Minibinder mutants against hydrogenase maturation protease

The target was hydrogenase maturation protease from Methanomicrobia, possibly a single domain of it.

Target sequence: MRVLIAGFGNRYMGDDGFGPHVIEALEALRRGEEMCRDMRPKLNMQELQEKEAKRQQLEALRSVELRDAGLSGITLAVELGEYDFAIFLDAVMRGGREGTLYTVEISAEDVPRIDDEMFSLSIHETRVEHVLMFAKAIGTLPSNVFFIGCEPSEIKLSDVPSEPVREAICHAVEIVLEKLQNVFSHAGFQP

Starting binder: MRKKVDIYFLSDDDDITEELEEFLKRLFPDYDDIEYEIVEKVKDGKGKYFHKIEVWVDGYYRI

Co-folded model of the target and the binder:
Amino acid sequence: MRVLIAGFGNRYMGDDGFGPHVIEALEALRRGEEMCRDMRPKLNMQELQEKEAKRQQLEALRSVELRDAGLSGITLAVELGEYDFAIFLDAVMRGGREGTLYTVEISAEDVPRIDDEMFSLSIHETRVEHVLMFAKAIGTLPSNVFFIGCEPSEIKLSDVPSEPVREAICHAVEIVLEKLQNVFSHAGFQP
Amino acid sequence: MRKKVDIYFLSDDDDITEELEEFLKRLFPDYDDIEYEIVEKVKDGKGKYFHKIEVWVDGYYRI
Repeated sequence: MRVLIAGFGNRYMGDDGFGPHVIEALEALRRGEEMCRDMRPKLNMQELQEKEAKRQQLEALRSVELRDAGLSGITLAVELGEYDFAIFLDAVMRGGREGTLYTVEISAEDVPRIDDEMFSLSIHETRVEHVLMFAKAIGTLPSNVFFIGCEPSEIKLSDVPSEPVREAICHAVEIVLEKLQNVFSHAGFQP
Repeated sequence: MRKKVDIYFLSDDDDITEELEEFLKRLFPDYDDIEYEIVEKVKDGKGKYFHKIEVWVDGYYRI
């Protein structure tokens, strides 16, 4: 199983850097560095179970490709054919409170087809949606992808996201780790 | 083509029912009745709540 995790956005524009900052946090974690606090208290049996889950998550994390996709999507769409599964992260405006996270598994069947009337001037889709649609059109889109979106607070020249988004970045790291654990468990143990 | 959308809904309050239902109507305006379930609640280190909401919609939801 080959897995890609890609973060979209401009890391120098505050909360538009949500995706790239999640990638940075995952890379740090893979190196053994902790950028997010563990908020769970230590308990005897509960702590042991948490250590085992973290070992499994870290092992899965070491076997995936982490990508700061920035603002370019077409090159990534071409490369998707090398992967069996992908997780995409981006800032999205859906009208929720700042730092709200949205996740959805997207089947390739459900991705809209590009037609001649939806030429590149149809730019009301998100950049992730453009990558998915282009990848489908050229036959590189995996059967399923997982999307993690975060509601931004501030988009301004800054390499530091707002506090709500910084908290969301840490929660997104946990969501990614849990998703990876599930994906690799099902691949190795097929019910 | 039913799709599950998970929302990690942030609030200062423990009871989010009215606010959540108003939000879901804005998020899914073409749906008369939105199926959802609050499946998890996590309090962060700053006293805020993350409610994990599973929402089930038919058809394509644009991201």

All structures here were modeled, and every effect on binding is a prediction drawn from them, not a measurement.

The I63V mutant's predicted binding paralleled that of the incumbent, the starting design, which was kept. At the binder's C-terminus, valine still reached the target's Val128, Glu129 and Phe147, but lost Ile106 and a backbone hydrogen bond to Glu129. The site apparently tolerated a smaller hydrophobic group.

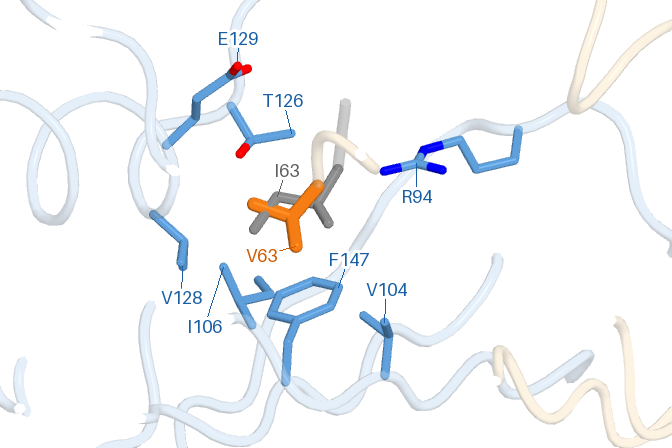
I63V beside target Arg94, Ile106, Val128, Glu129 and Phe147, with the old side chain gray, the new one orange and target residues blue. Throughout, dashed lines are the polar contacts of just the one model drawn; the description keeps to bonds found in a majority of the models.

With Y8L/K43R in place, the target was predicted to be engaged far worse than by the incumbent, and no reliable bound arrangement emerged. Tyr8, on the binder's first strand, had paired its backbone with target Leu101 and rested against Leu101 and Ile175. Lys43 had made no lasting contact, so losing the ring was the likelier cause.

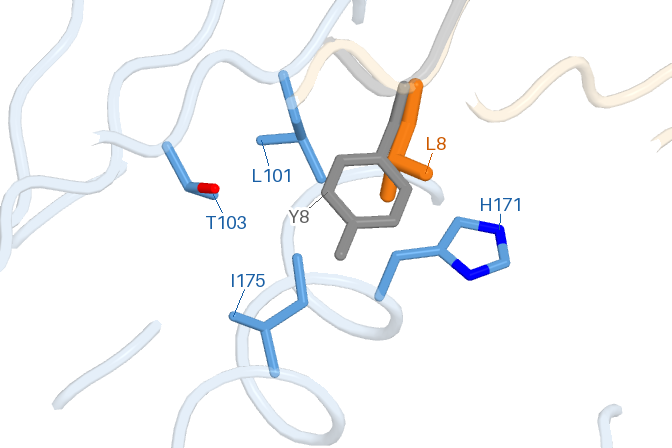
Y8L with target Leu101, Thr103, His171 and Ile175.

S11W/L27Y weakened the modeled interaction. Tryptophan on the first strand leaned on target Arg97, which serine had only grazed, and tyrosine in the binder's helix met Arg94 as leucine had. Binder Leu10 lost touch with target Gly99, so the added bulk may have displaced the strand.

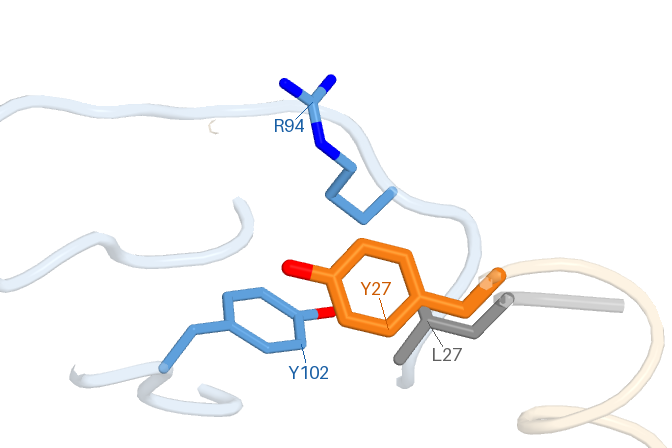
L27Y with target Arg94 and Tyr102.

R62K was probably a neutral change for predicted binding and was not kept. In the binder's tail, arginine had brushed target Arg94, His124, Glu125 and Glu129. Lysine, also positive, lay against Glu129 and formed a backbone hydrogen bond to Arg94, while binder Ile63 lost target Val128, perhaps offsetting the gain.

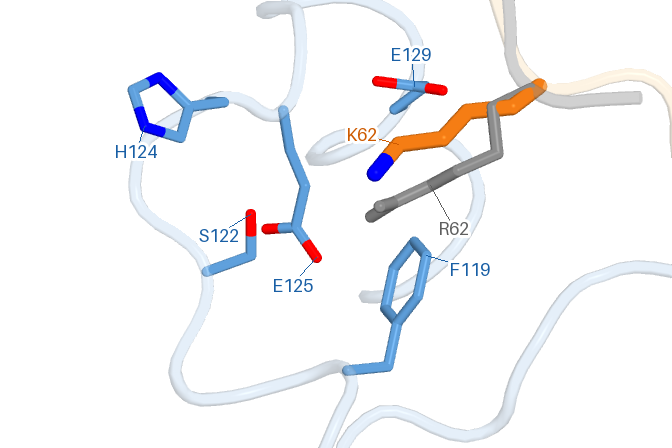
R62K with target His124, Glu125 and Glu129.

The computed outcome of F9I was an improvement, and it became the incumbent. Phe9 had no stable target contact, and isoleucine only skimmed Arg97 and Thr100. However, binder Ser11 gained a hydrogen bond to Arg97, and Leu10 traded target Gly99 for Glu167. A beta-branched residue suits a strand and may have positioned its neighbors better.

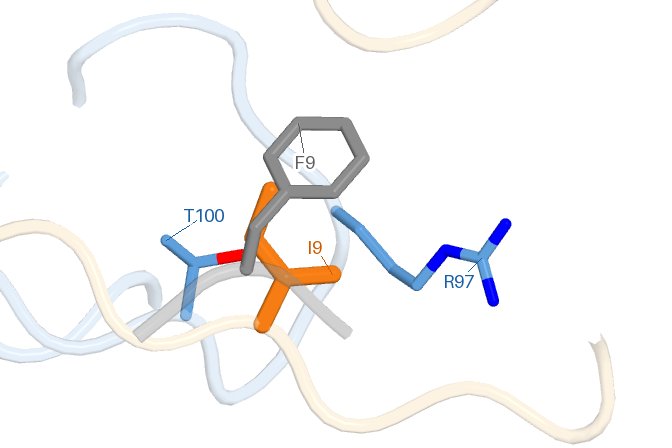
F9I with target Arg97 and Thr100.

The K3L/I7P mutant fell far short of the incumbent in predicted binding, with no dependable docked structure. Binder Lys3 had formed a salt bridge with target Asp110, and Ile7 had sat against Tyr102. Leucine has no charge and proline disrupts strands, so either replacement could have been responsible.

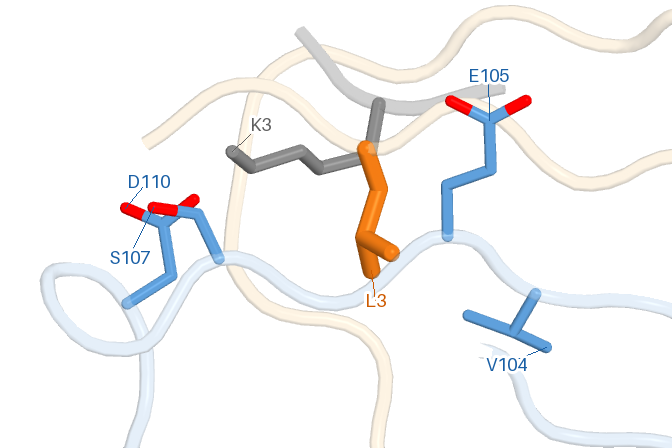
K3L with target Val104, Glu105, Ser107 and Asp110.

With D6K/E19Q in place, modeled engagement was far worse. Lys6 preserved the backbone pairing with target Thr103, but Gln19 in the binder's helix lost glutamate's salt bridge to Arg97. Both replacements removed negative charge, which may have been unfavorable opposite the target's arginine-bearing loop.

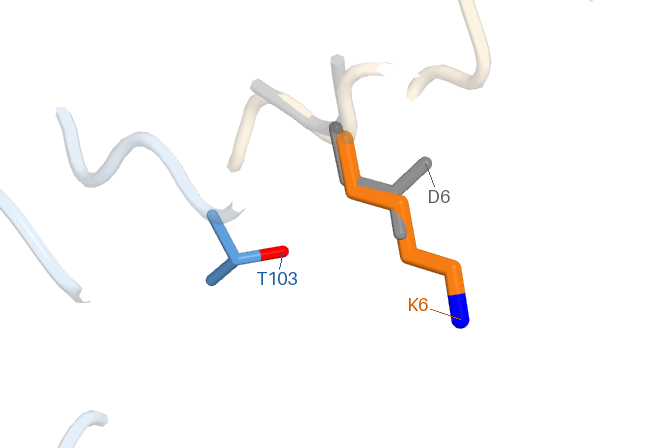
D6K with target Thr103.

F23R/Y60R strengthened the predicted interaction and was carried forward. Binder Phe23 had covered target Gly95, Gly96 and Tyr102, whereas arginine sat near the like-charged Arg97, and binder Glu19 lost its bridge to that residue. In the tail, Arg60 exchanged tyrosine's contacts with target Ile106, Asp110, Val111 and Pro112 for the acidic pair Glu109 and Asp110. Binder Lys3 also gained contacts with target Val104 and the Glu105 backbone. Charge matching at position 60 was a plausible explanation, though it was not isolated.

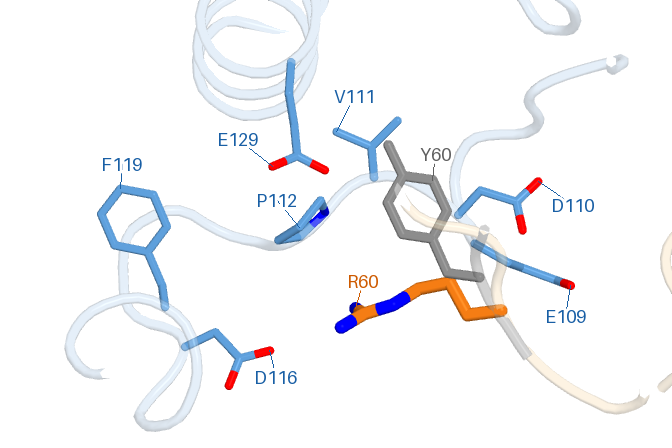
Y60R with target Glu109, Asp110, Val111 and Pro112.

M1F/V5L was probably a worse binder, going by the model. Phenylalanine at the previously unengaged N-terminus only brushed target Glu109, and Leu5 met Val104 just as valine had. The contacts did not explain the decline, although leucine favors strands less than valine does.

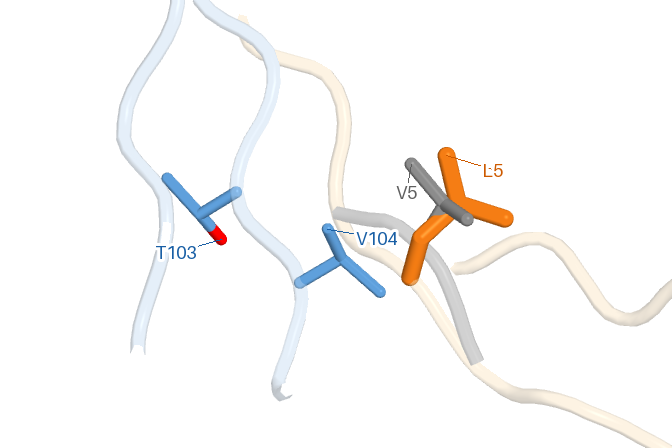
V5L with target Thr103 and Val104.

The predicted outcome of D44Y was a loss. Asp44, on the binder's second strand, had touched target Met39 and lain near the like-charged Glu167. Tyrosine removed that repulsion and settled against Glu167, but gave up Met39, while binder Leu10 and Phe50 lost target Pro164 and Glu167, respectively. The ring may have crowded this edge, despite a new salt bridge from binder Lys48 to Glu167.

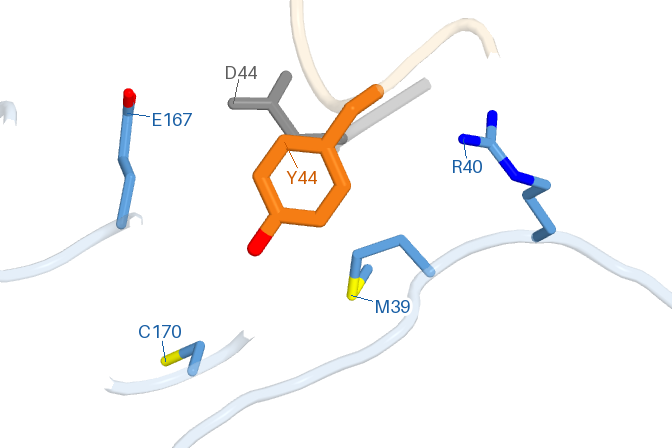
D44Y with target Met39, Arg40, Glu167 and Cys170.

The K46Q/R60Y mutant was predicted to bind far less well than the incumbent. Glutamine relieved a binder loop's like-charge approach to target Arg166. The restored Tyr60 met Asp110 and Pro112 but not Glu109, and binder Lys3 lost its hold on target Val104 and Glu105. This again suggested a preference for arginine at position 60, although K46Q may have contributed.

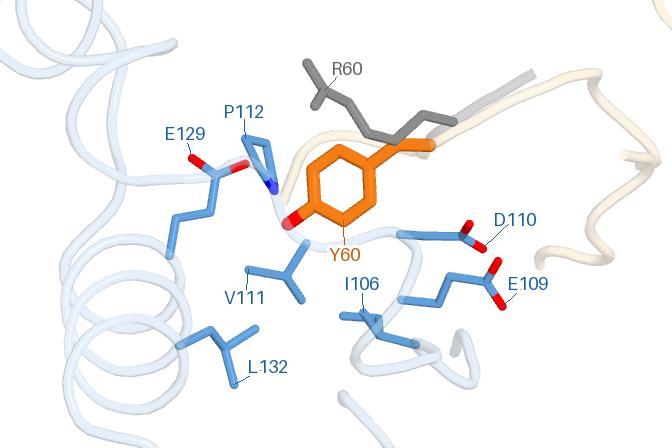
R60Y with target Glu109, Asp110 and Pro112.

With Y61E alone, the target was engaged far worse in the model. Tyr61 in the binder's tail had hydrogen-bonded to target Arg94, lain against Arg94 and Val104, and bonded through the backbone to Asp110. Glutamate held none of these, and binder Lys3 and Tyr8 also lost contacts. The ring seemed to anchor the tail where an acid, close to Asp110, could not.

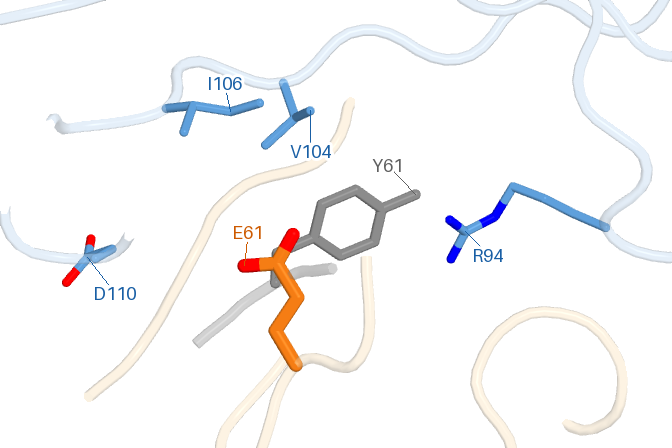
Y61E with target Arg94, Val104, Ile106 and Asp110.

D6S/R62Q weakened the computed interaction. Ser6 still paired with the backbone of target Thr103. Gln62 retained the backbone bond to Arg94 but lost arginine's salt bridge to Glu129 and its contact with Pro112, and binder Ser11 let go of target Arg97. Since lysine had been tolerated at position 62, the missing positive charge was a reasonable suspect.

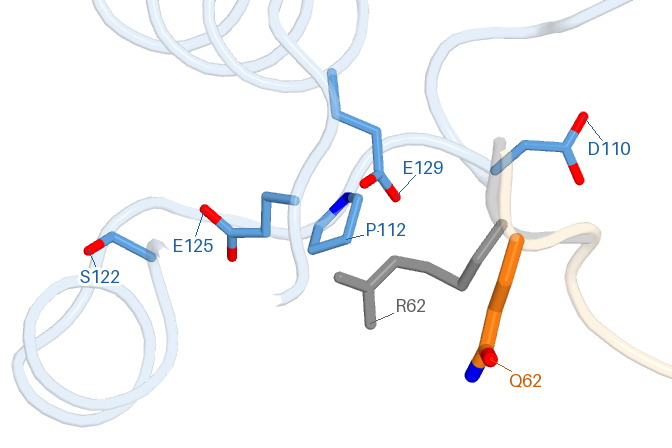
R62Q with target Asp110, Pro112, Glu125 and Glu129.

L27M/I63F was probably a better binder by prediction, and it took over as the incumbent. Met27 extended leucine's contacts with target Arg94 and Tyr102 to Gly95 and Gly96, and added backbone hydrogen bonding with Arg94. Phe63 lost its own backbone bond to Arg94 but kept Ile106, Val128, Glu129 and Phe147 and also reached Leu132. Binder Glu19 regained target Arg97, and Arg23 bonded to the Gly95 backbone. Either the flexible methionine or a better-filled hydrophobic pocket could have accounted for the gain.

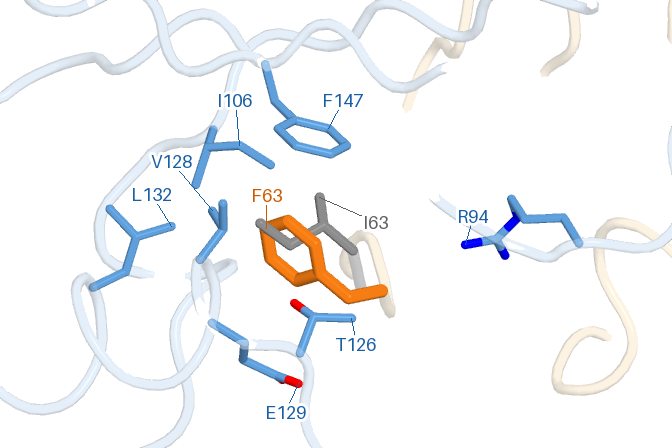
I63F with target Ile106, Val128, Glu129, Leu132 and Phe147.

The predicted outcome of I7S/F28D was a large loss, and the model could not place the binder with confidence. Binder Ile7 had rested on target Tyr102, and Phe28, just past the binder's helix, on Arg94. Small polar residues presumably removed this nonpolar support and may also have loosened the binder's fold.

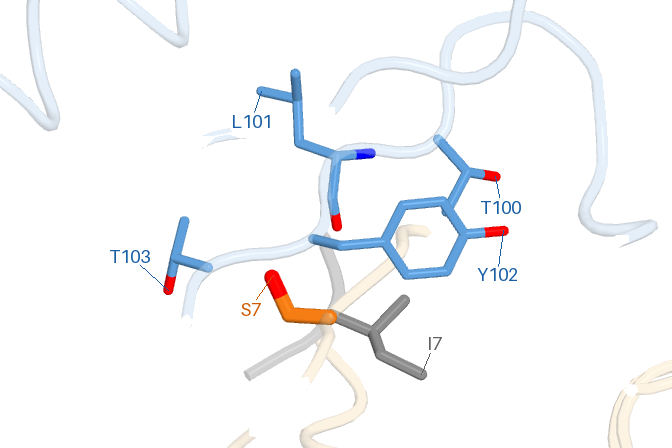
I7S laid onto the earlier design's pose, with target Thr100, Leu101, Tyr102 and Thr103.

The R60K/R62D mutant underperformed the incumbent in predicted binding. Lys60 still touched target Asp110 but lacked arginine's hydrogen bond to its backbone. Asp62 kept the backbone bond to Arg94, yet brought negative charge to a tail flanked by target acids. Either change could have been costly.

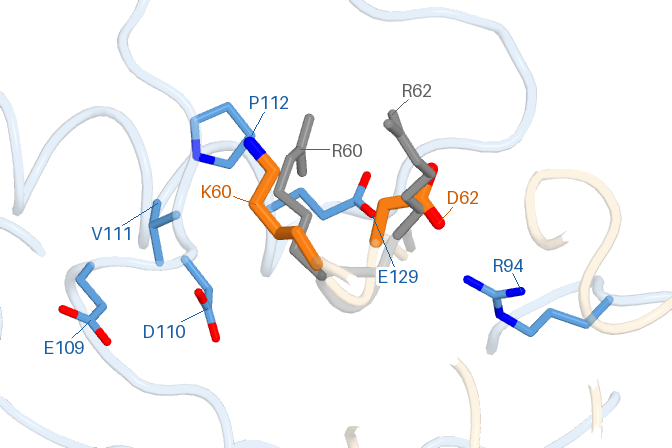
R60K/R62D with target Arg94, Glu109, Asp110 and Glu129.

With V5Q in place, predicted engagement was far worse. Glutamine still met target Val104 and added a hydrogen bond to Arg94, but binder Phe28 lost its contact with Arg94 and Tyr61 its hydrogen bond there. Binder Lys3 also lost close contact with target Asp110. The longer, polar side chain appeared to disturb a cluster that compact valine supported.

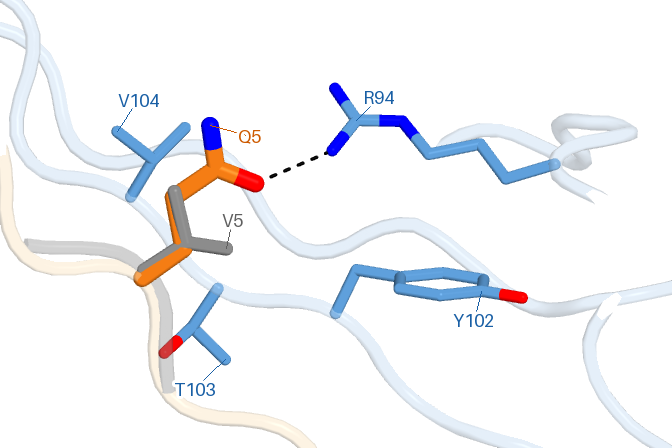
V5Q with target Arg94, Tyr102, Thr103 and Val104.

Y8M/R62D greatly weakened the modeled interaction. Met8 preserved the backbone pairing and the contacts with target Leu101 and Thr103, but did not reach Ile175. Asp62 sat near the like-charged Glu129, and binder Lys3 and Phe28 lost contacts. R62D had featured in a milder loss earlier, so the missing ring probably mattered too.

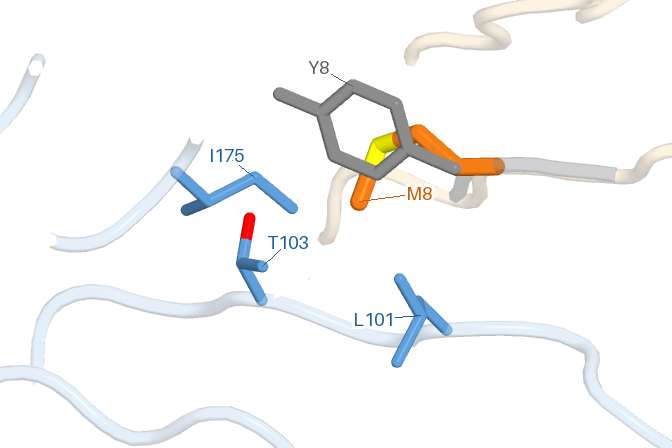
Y8M with target Leu101, Thr103 and Ile175.

The best design overall carried F9I/F23R/L27M/Y60R/I63F. It was predicted to bind far better than the starting design, with a confidently modeled interface.

Final binder: MRKKVDIYILSDDDDITEELEERLKRMFPDYDDIEYEIVEKVKDGKGKYFHKIEVWVDGRYRF

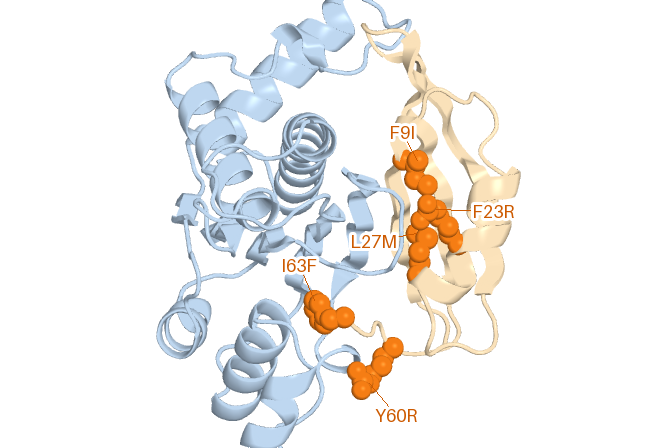
The final complex, with the target pale blue, the binder pale orange and side chains that differ from the start as orange spheres.

The predictions favored a binder strand paired with target Leu101 and Thr103 through positions 8 and 6. Along it, they favored compact, beta-branched hydrophobic residues at 5, 7 and 9, and tyrosine at 8 reaching target Ile175. Around the target's loop from Arg94 to Arg97, the favored binder set was Ser11, Glu19, Arg23, Met27 and Phe28. Near the target's acidic Glu109, Asp110 and Glu129, it was Lys3, Arg60 and a positive residue at 62. Binder Tyr61 tied Arg94 to Val104, and a hydrophobic residue at 63, phenylalanine in the best design, occupied the pocket formed by target Ile106, Val128, Leu132 and Phe147.

The models argued against acids at binder positions 61 and 62, glutamine at 5 and tyrosine at 44. Less certainly, because the replacements came in pairs, they also disfavored proline or serine at 7, aspartate at 28, larger rings at 11 and 27, and removing the ring at 8.